# Antibody contacts with an HxlR family regulator

The target was an HxlR family transcriptional regulator from Paenibacillaceae.

Target sequence: MKEFDVSCIETISEVLQFLSGKWTFLVITELLKEPQRFNQLRRNLGNVNTKGLTDTLRNLEEHQMIRREVFPTVPVTVEYSITDKGKAFSDIFTEINRWKKEWDLKLVTH

Starting antibody Fv, with VH and VL each numbered sequentially: VH: QVQLQQSGAELMKPGASVKISCKSTGYSINDDIMEWIKQRPGHGLEWIGEIVPGYLIINYNEKFKGKATFTADTSSNTAYMQLSSLTFEDSAVYYCARVPLSGEDNVMDYWGQGTSVTVSS VL: DIVMTQSPSSLSASLGGRVTITCKASQDIEKYLGWYQHRPGKGPRLLIHYTSELAPGIPSRFSGGGSGRDYSFNISNLEPEDIATYYCLQSLSFFTFGGGTKLEIK

Here is the predicted structure of the unmutated complex.
């Protein structure tokens, strides 16, 4: 009775698919620290081109993981921040890390 | 069908400013990235920076911060680059080029014909 | 900044011949490399994207390859219209052009 039904498989697969982007995890990690502007985020990620970062931010915004806000400053300020949904998702990353470390230890001790 | 048409040649004095236009047809400048490139005589191509009007993103090569300023007018579908405090080093041909946000590749697929700027006393 | 070293700076070759141009990056650029043709008096033209993929309308006598830091570009069956300067362009982190290769046909 520990099978995944079709609906559960589809739901998990959607999440895994949007997480598969090259920069997706790193963007989430950076925005967990603080809200950031595009160029600040690019600098903190190191090797991200504008197309790649823009695509990643759009995908995360479409999945409500992050929020894009436009402020009426001069010049206009655009800021990205993690949502409550995105913060809650970080618990899943913590569990993946715990699982990986436990099994790496088990395999080494044998 | 995509075309980038740049403004004509400019003859300028040192210390002046110049504004180069890049009018796009066949797509909206709001949908993609516009790159700006410099070519001095006897030198290769050098990236100046980029503007993404639809996302309000502007990036400059550090070398050109303070020299170049990018703007865009979506109603006329035209991007602009202003060069300030012109010196003889600014004499070059300047290009605009598009990088599409659609697709997977980060490439300049369409280029303008170039705008020659000559700085002469 | 990523530096691109393009070789040779100039080339002379015969009609119908074959040439090879190389670019070396200062770090792994993960195949984010394009090749561009620049004829005098015209805007540059994209030939190859993502190391080896032909841009639309570009004939298959143009080809590219490589990985990591080391990339190559080939023109076979040279034609008079191939007289141009060729540039590599890395696009992993912003953009950096190679120094260019001026091709002459004798």
């Amino acid at each position: 009775m520990k099978e995944f039904d079709v609906s559960c498989i589809e739901t998990i697969s959607e999440v895994l698919q949007f997480l598969s982007g090259k920069w997706t995890f790193l963007v989430i990690t950076e925005l967990l620290k603080e809200p950031q502007r595009f160029n600040q985020l690019r600098r903190n990620l190191g090797n991200v081109n504008t197309k790649g970062l823009t695509d990643t931010l759009r995908n995360l915004e479409e999945h409500q993981m992050i929020r894009r806000e436009v402020f009426p400053t001069v010049p206009v300020t655009v800021e990205y921040s993690i949502t409550d949904k995105g913060k809650a998702f970080s618990d899943i990353f913590t569990e993946i890390n715990r699982w990986k470390k436990e099994w790496d230890l088990k395999l080494v001790t044998h | 069908q995509v075309q980038l048409q740049q403004s004509g040649a400019e003859l300028m004095k040192p210390g002046a400013s110049v504004k180069i236009s890049c009018k796009s047809t066949g797509y909206s400048i709001n949908d993609d990235i516009m790159e700006w490139i410099k070519q001095r005589p006897g030198h290769g191509l050098e990236w100046i920076g980029e503007i993404v009007p639809g996302y309000l993103i502007i990036n400059y090569n550090e070398k050109f911060k303070g020299k170049a300023t990018f703007t865009a007018d979506t109603s006329s579908n035209t991007a602009y680059m202003q060069l300030s405090s012109l010196t003889f080093e600014d004499s070059a041909v300047y290009y605009c080029a598009r990088v599409p946000l659609s697709g997977e590749d980060n490439v300049m697929d369409y280029w303008g014909q170039g705008t020659s700027v000559t700085v002469s006393s | 900044d990523i530096v691109m070293t393009q070789s040779p700076s100039s080339l002379s070759a015969s009609l119908g011949g074959r040439v090879t141009i190389t670019c070396k990056a200062s770090q792994d650029i993960e195949k984010y490399l394009g090749w561009y043709q620049h004829r005098p008096g015209k805007g540059p033209r994209l030939l190859i994207h993502y190391t080896s993929e032909l841009a639309p309308g570009i004939p298959s006598r143009f080809s590219g390859g490589g990985s990591g830091r080391d990339y190559s570009f080939n023109i076979s069956n040279l034609e008079p219209e191939d007289i141009a300067t060729y540039y590599c362009l890395q696009s992993l982190s912003f953009f950096t052009f190679g120094g260019g290769t001026k091709l002459e046909i004798k």

Nothing was tested experimentally; all structures and effects on binding are computed predictions.

## CDR-L3 and the loop around target Asn49

The first variant carried VL S91G in CDR-L3, where serine had hydrogen-bonded through its backbone to target Asn49. The edit was expected to enhance affinity, and this variant became the reference, the design to beat. Glycine kept the bond, so any benefit may have come from less bulk or greater backbone freedom.

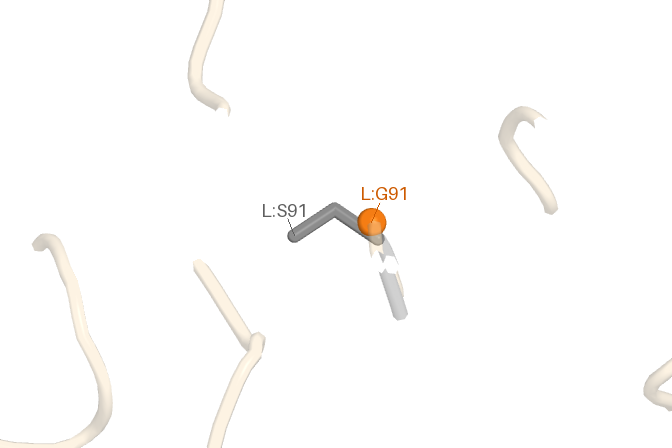
VL S91G, with no target residue near enough to draw; close-ups show old side chains in gray, new ones in orange and target residues in blue. In every panel, a dashed line is a polar contact in that particular model; the text goes by what most predictions agree on, which may be fewer bonds.

The next variant combined VH D105S, VL L92Y and VL F94V. VH Asp105 had grazed target Lys51, VL Leu92 had bonded backbone to backbone with target Asn49, and VL Phe94 had rested against target Arg42. Expected affinity rose, and all three edits entered the reference. Ser105 still grazed Lys51, Tyr92 kept a backbone bond to Asn49, and Val94 only brushed the target. VH Ile58 gained a backbone bond to target Asn39, while VH Glu50 lost its salt bridge to Arg42. These contacts did not explain the gain.

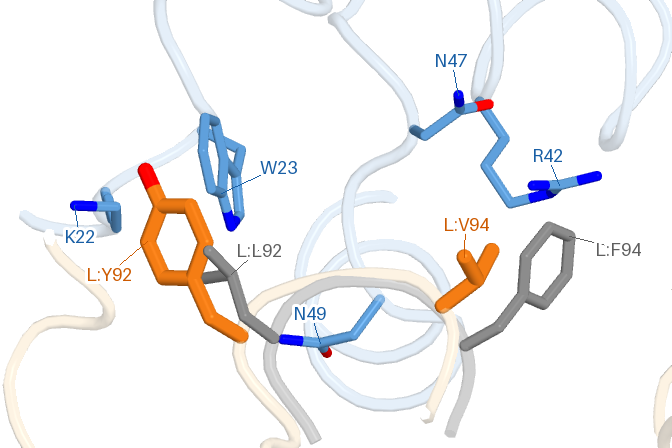
VL L92Y and F94V with target Lys22, Trp23, Arg42, Asn47 and Asn49.

## The heavy-chain loops and target Lys51

VH V99P, VH L101N and VL G91A came together. In CDR-H3, Val99 had skimmed target Lys51, while Leu101 had bonded to it by its backbone and lain against both it and target Thr54; VL Gly91 had bonded to target Asn49. This set was expected to reduce affinity sharply. No reliable bound arrangement emerged, leaving the cause open, although proline could have distorted the loop.

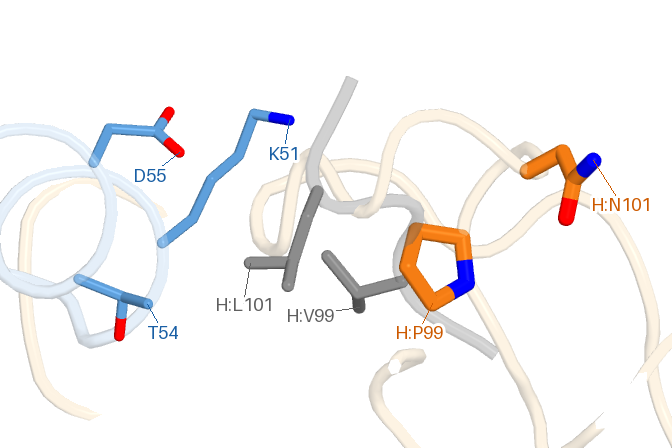
VH L101N and V99P, laid onto the reference pose, with target Lys51, Thr54 and Asp55.

Another variant made VH I33V, VH S102Y and VL S93D. Ile33 of CDR-H1 had nestled against target Thr50 and Lys51, Ser102 had bonded to Lys51 through its backbone, and Ser93 had bonded to the backbone of target Asn47. A large reduction in affinity was expected. The antibody shifted: Val33 made no lasting contact, and Tyr102 and Asp93 only grazed the target. Weakening several anchors at once probably loosened the fit.

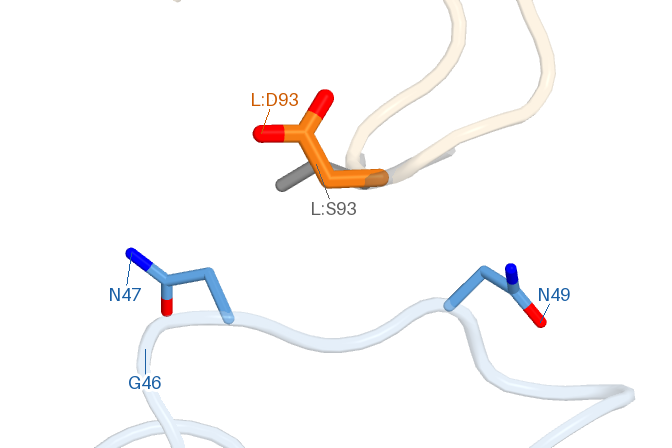
VL S93D with target Gly46, Asn47 and Asn49.

VH L56G, N59L and L101S altered CDR-H2 and CDR-H3. Leu56 had covered target Val78, Asn59 had hydrogen-bonded to target Asn39 and Thr50, and Leu101 had lain on target Lys51 and Thr54. Expected affinity fell steeply. Gly56 left Val78, Leu59 leaned on target Arg42 without the former bonds, and Ser101 kept only its backbone bond. Losing both nonpolar and polar contacts was the likely cost.

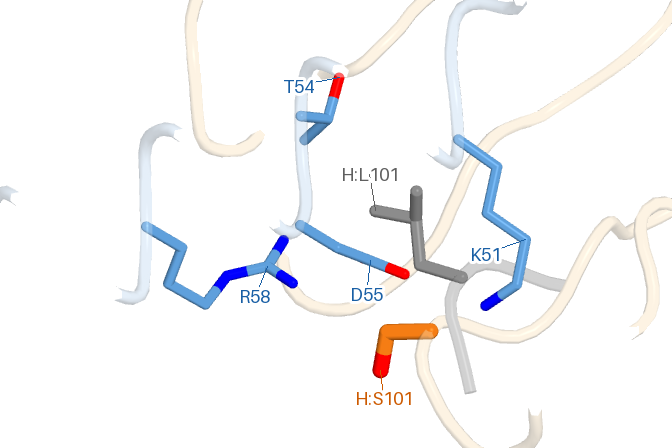
VH L101S with target Lys51, Thr54, Asp55 and Arg58.

Glutamine was placed at three sites by VH V52Q, VH N106Q and VL Y92Q. Val52 had brushed target Thr50, Asn106 had rested on target Asn49 and Lys51, and Tyr92 had bonded to Asn49 through its backbone. The combination was expected to reduce affinity greatly. Gln106 and Gln92 kept those contacts, but Gln52 had no stable partner, and VH Pro100 and Ser102 lost their backbone bonds to Lys51. This suggested a displaced CDR-H3.

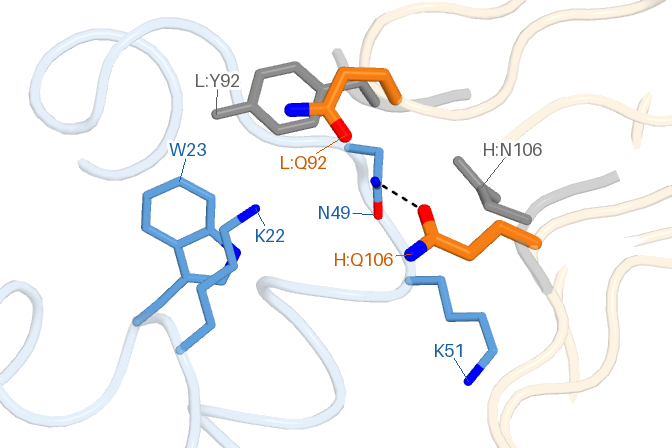
VL Y92Q and VH N106Q with target Lys22, Trp23, Asn49 and Lys51.

## Nonpolar patches and the charged rim

VH L56V and VL Y92D changed the leucine on target Val78 and the tyrosine bonded to target Asn49. Together they were expected to reduce affinity. Both contacts survived, and Asp92 even added a salt bridge to target Lys22. That bridge may not have repaid the cost of stripping water from the charges or shrinking both side chains.

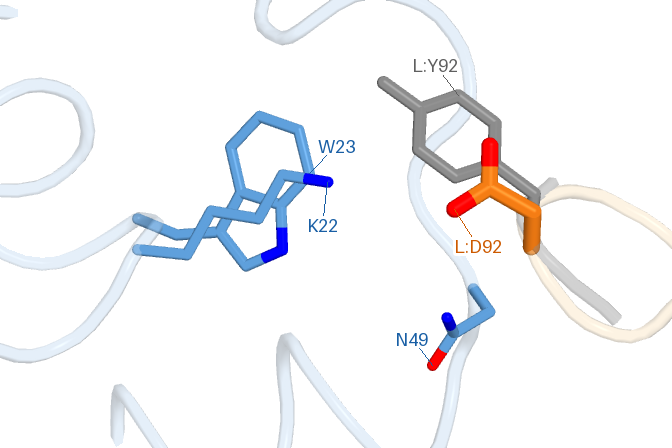
VL Y92D with target Lys22, Trp23 and Asn49.

VH I57F, VH E104W and VL V94Y introduced aromatic rings. Ile57 had sat against target Phe38, while Glu104 had lightly met target Lys51, and Val94 had brushed target Arg42 and Asn47. The expected reduction in affinity was severe. The complex could not be modelled with confidence; crowding was plausible but could not be traced to one ring.

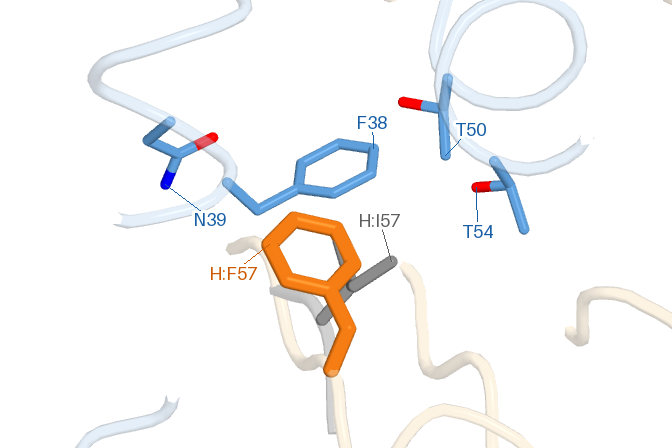
VH I57F with target Phe38, Asn39, Thr50 and Thr54.

VH S105G removed a side chain that had only skimmed target Lys51. Affinity was expected to stay about the same, and the reference kept serine. Gly105 gained a backbone bond to Lys51, but VH Leu101 lost its own and VH Asn106 no longer rested on that lysine, an apparently even trade.

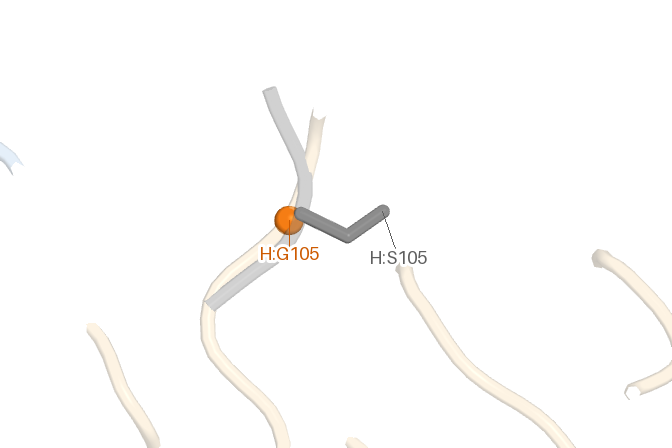
VH S105G, with no target residue near enough to draw.

VH Y55I, L101A and S102R followed. Tyr55 had lain on target Thr54 and bonded by its backbone to target Arg68; Leu101 and Ser102 had held target Lys51, with Leu101 also covering Thr54. Expected affinity dropped markedly. Ile55 met target Phe38 and Thr54, and Arg102 formed salt bridges to target Asp55 and Glu62. However, Ala101 kept only its backbone bond, and contacts with target Asn39, Asn47 and Asn49 were lost. The new charge pairs apparently could not offset those losses.

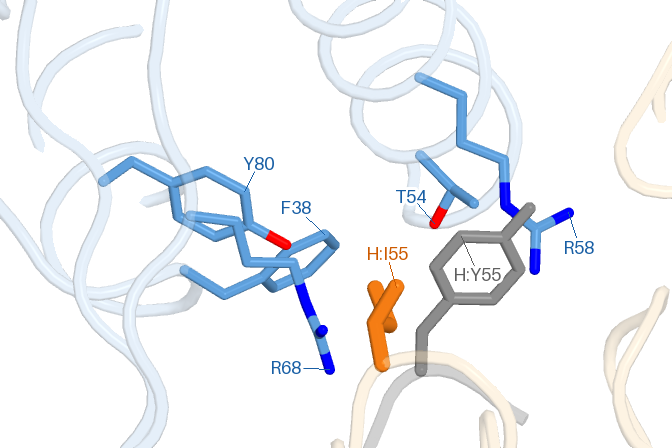
VH Y55I with target Phe38, Thr54, Arg58, Arg68 and Tyr80.

## Backbone contacts and their neighbors

VL G91N added a side chain where glycine had bonded to target Asn49. This single edit was expected to reduce affinity. The backbone bond remained, but VH Asn106 left Asn49 and VL Ser93 lost its bond to target Asn47. As with the original serine, a side chain here seemed to hinder the fit.

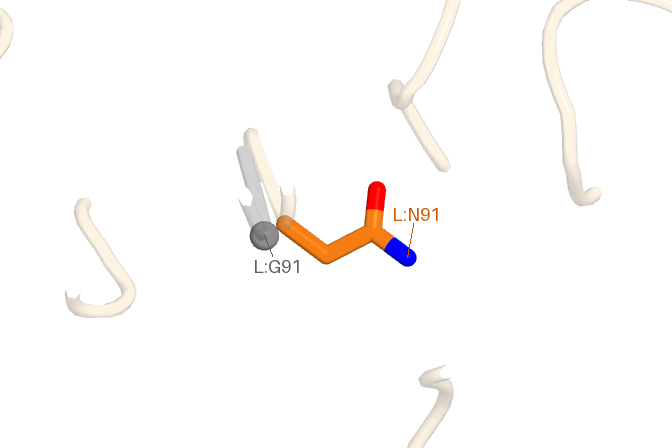
VL G91N, with no target residue close enough to appear.

VH G103S and VL Y92H replaced residues whose backbones had bonded to target Lys51 and Asn49, respectively. Reduced affinity was expected for the pair. Both bonds persisted, yet VH Pro100, Leu101 and Ser102 all lost theirs to Lys51. Gly103 may have allowed a loop shape that serine disfavored, though that edit was not tried alone.

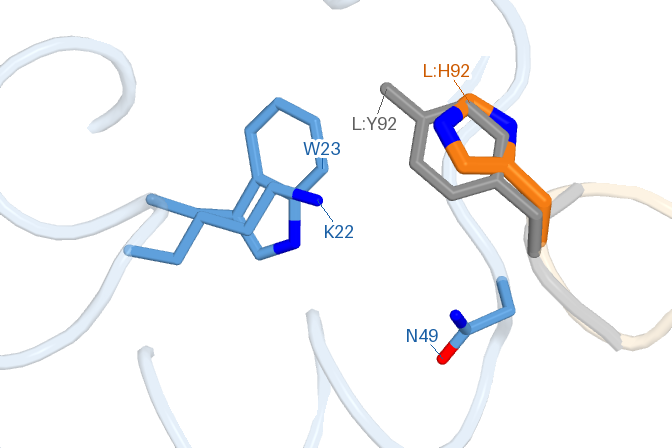
VL Y92H with target Lys22, Trp23 and Asn49.

## CDR-H2 and its surroundings

VH Y55E and VL Y92L exchanged the tyrosine at target Thr54 and Arg68 and the one at target Asn49. Expected affinity was essentially unchanged, so the reference stood. Glu55 kept the old contacts and added salt bridges to target Arg58 and Arg68. Leu92 still bonded to Asn49, while VL Ser93 lost its bond to target Asn47. The edits may have offset each other, or both been neutral.

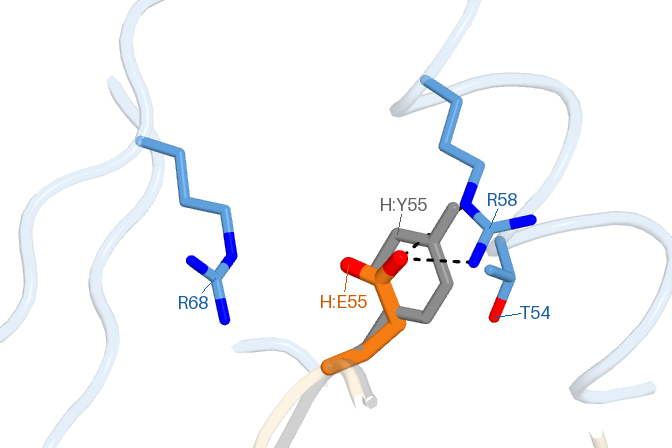
VH Y55E with target Thr54, Arg58 and Arg68.

VH I58D and VL Y32E added negative charge. Ile58 had bonded through its backbone to target Asn39, and Tyr32 of CDR-L1 had made no lasting target contact. The pair was expected to enhance affinity and was carried into the reference. Asp58 kept the bond and Glu32 found no steady partner, so their direct contacts offered no explanation. Longer-range attraction to this lysine- and arginine-rich surface was one possibility.

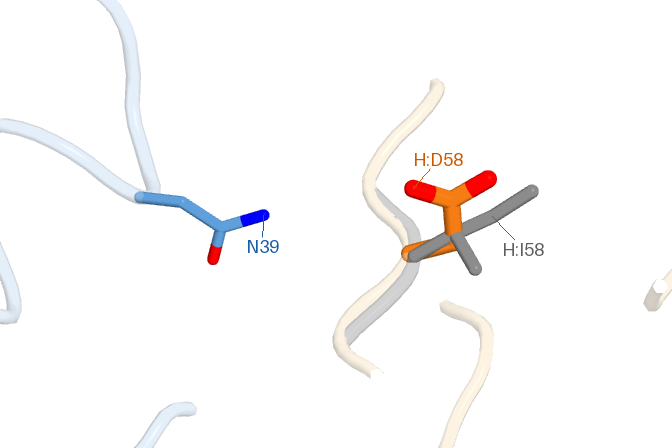
VH I58D with target Asn39.

VH I33Q, VH V52H and VL G91Q changed the isoleucine on target Thr50 and Lys51, the valine grazing Thr50, and the glycine bonded to target Asn49. They were expected to reduce affinity substantially. Gln33 stayed on Thr50 and bonded to the Lys51 backbone, Gln91 kept its bond, and His52 made no stable contact. VH Pro100, Ser102 and Ser105 lost their backbone bonds to Lys51, again suggesting a disturbed CDR-H3.

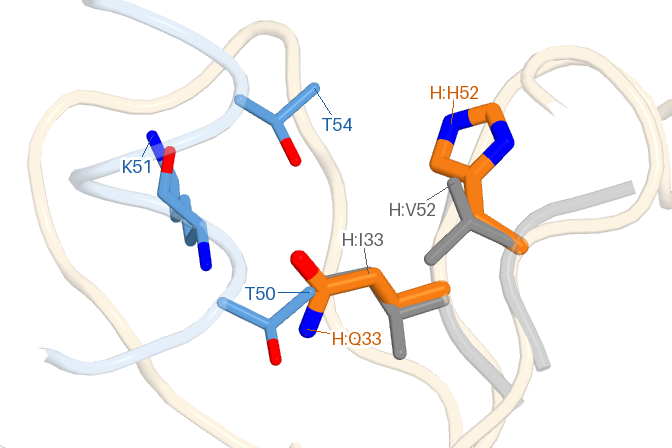
VH I33Q and V52H with target Thr50, Lys51 and Thr54.

## What the predictions favor

The best design carried VH I58D and D105S with VL Y32E, S91G, L92Y and F94V. Its interface was modelled confidently, and it was expected to enhance affinity greatly over the start.

Final sequence: VH: QVQLQQSGAELMKPGASVKISCKSTGYSINDDIMEWIKQRPGHGLEWIGEIVPGYLIDNYNEKFKGKATFTADTSSNTAYMQLSSLTFEDSAVYYCARVPLSGESNVMDYWGQGTSVTVSS VL: DIVMTQSPSSLSASLGGRVTITCKASQDIEKELGWYQHRPGKGPRLLIHYTSELAPGIPSRFSGGGSGRDYSFNISNLEPEDIATYYCLQGYSVFTFGGGTKLEIK

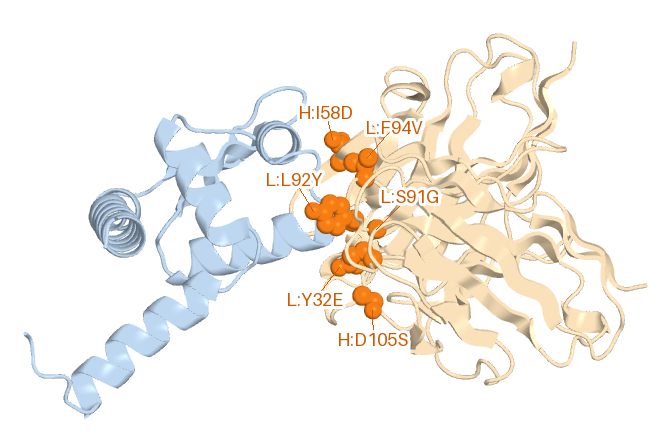
The final complex, with the target pale blue, the antibody pale orange and side chains differing from the start as orange spheres.

The predictions favored a CDR-H3 backbone that cradled target Lys51, through VH Pro100, Ser102, Gly103 and Ser105. In CDR-L3, the backbones of VL Gly91 and Tyr92 held target Asn49, and VL Ser93 bonded to target Asn47. Glycine was the preferred residue at VL position 91.

Around these bonds, the favored design kept aliphatic side chains: VH Ile33 on target Thr50 and Lys51, VH Leu101 on Lys51 and target Thr54, VH Leu56 on target Val70 and Val78, and VH Ile57 on target Phe38. VH Tyr55 also covered Thr54. Polar partners completed the fit, with VH Glu50 at Thr50, VH Asn59 at target Arg42 and VL Glu30 at target Lys22.

The acidic pair VH Asp58 and VL Glu32 was favored, but no variant whose edited residues formed new salt bridges improved predicted affinity. The predictions argued against trimming the nonpolar contacts, adding several bulky rings at once, or disturbing the backbone bonds to Lys51, though most of these warnings rested on combined edits.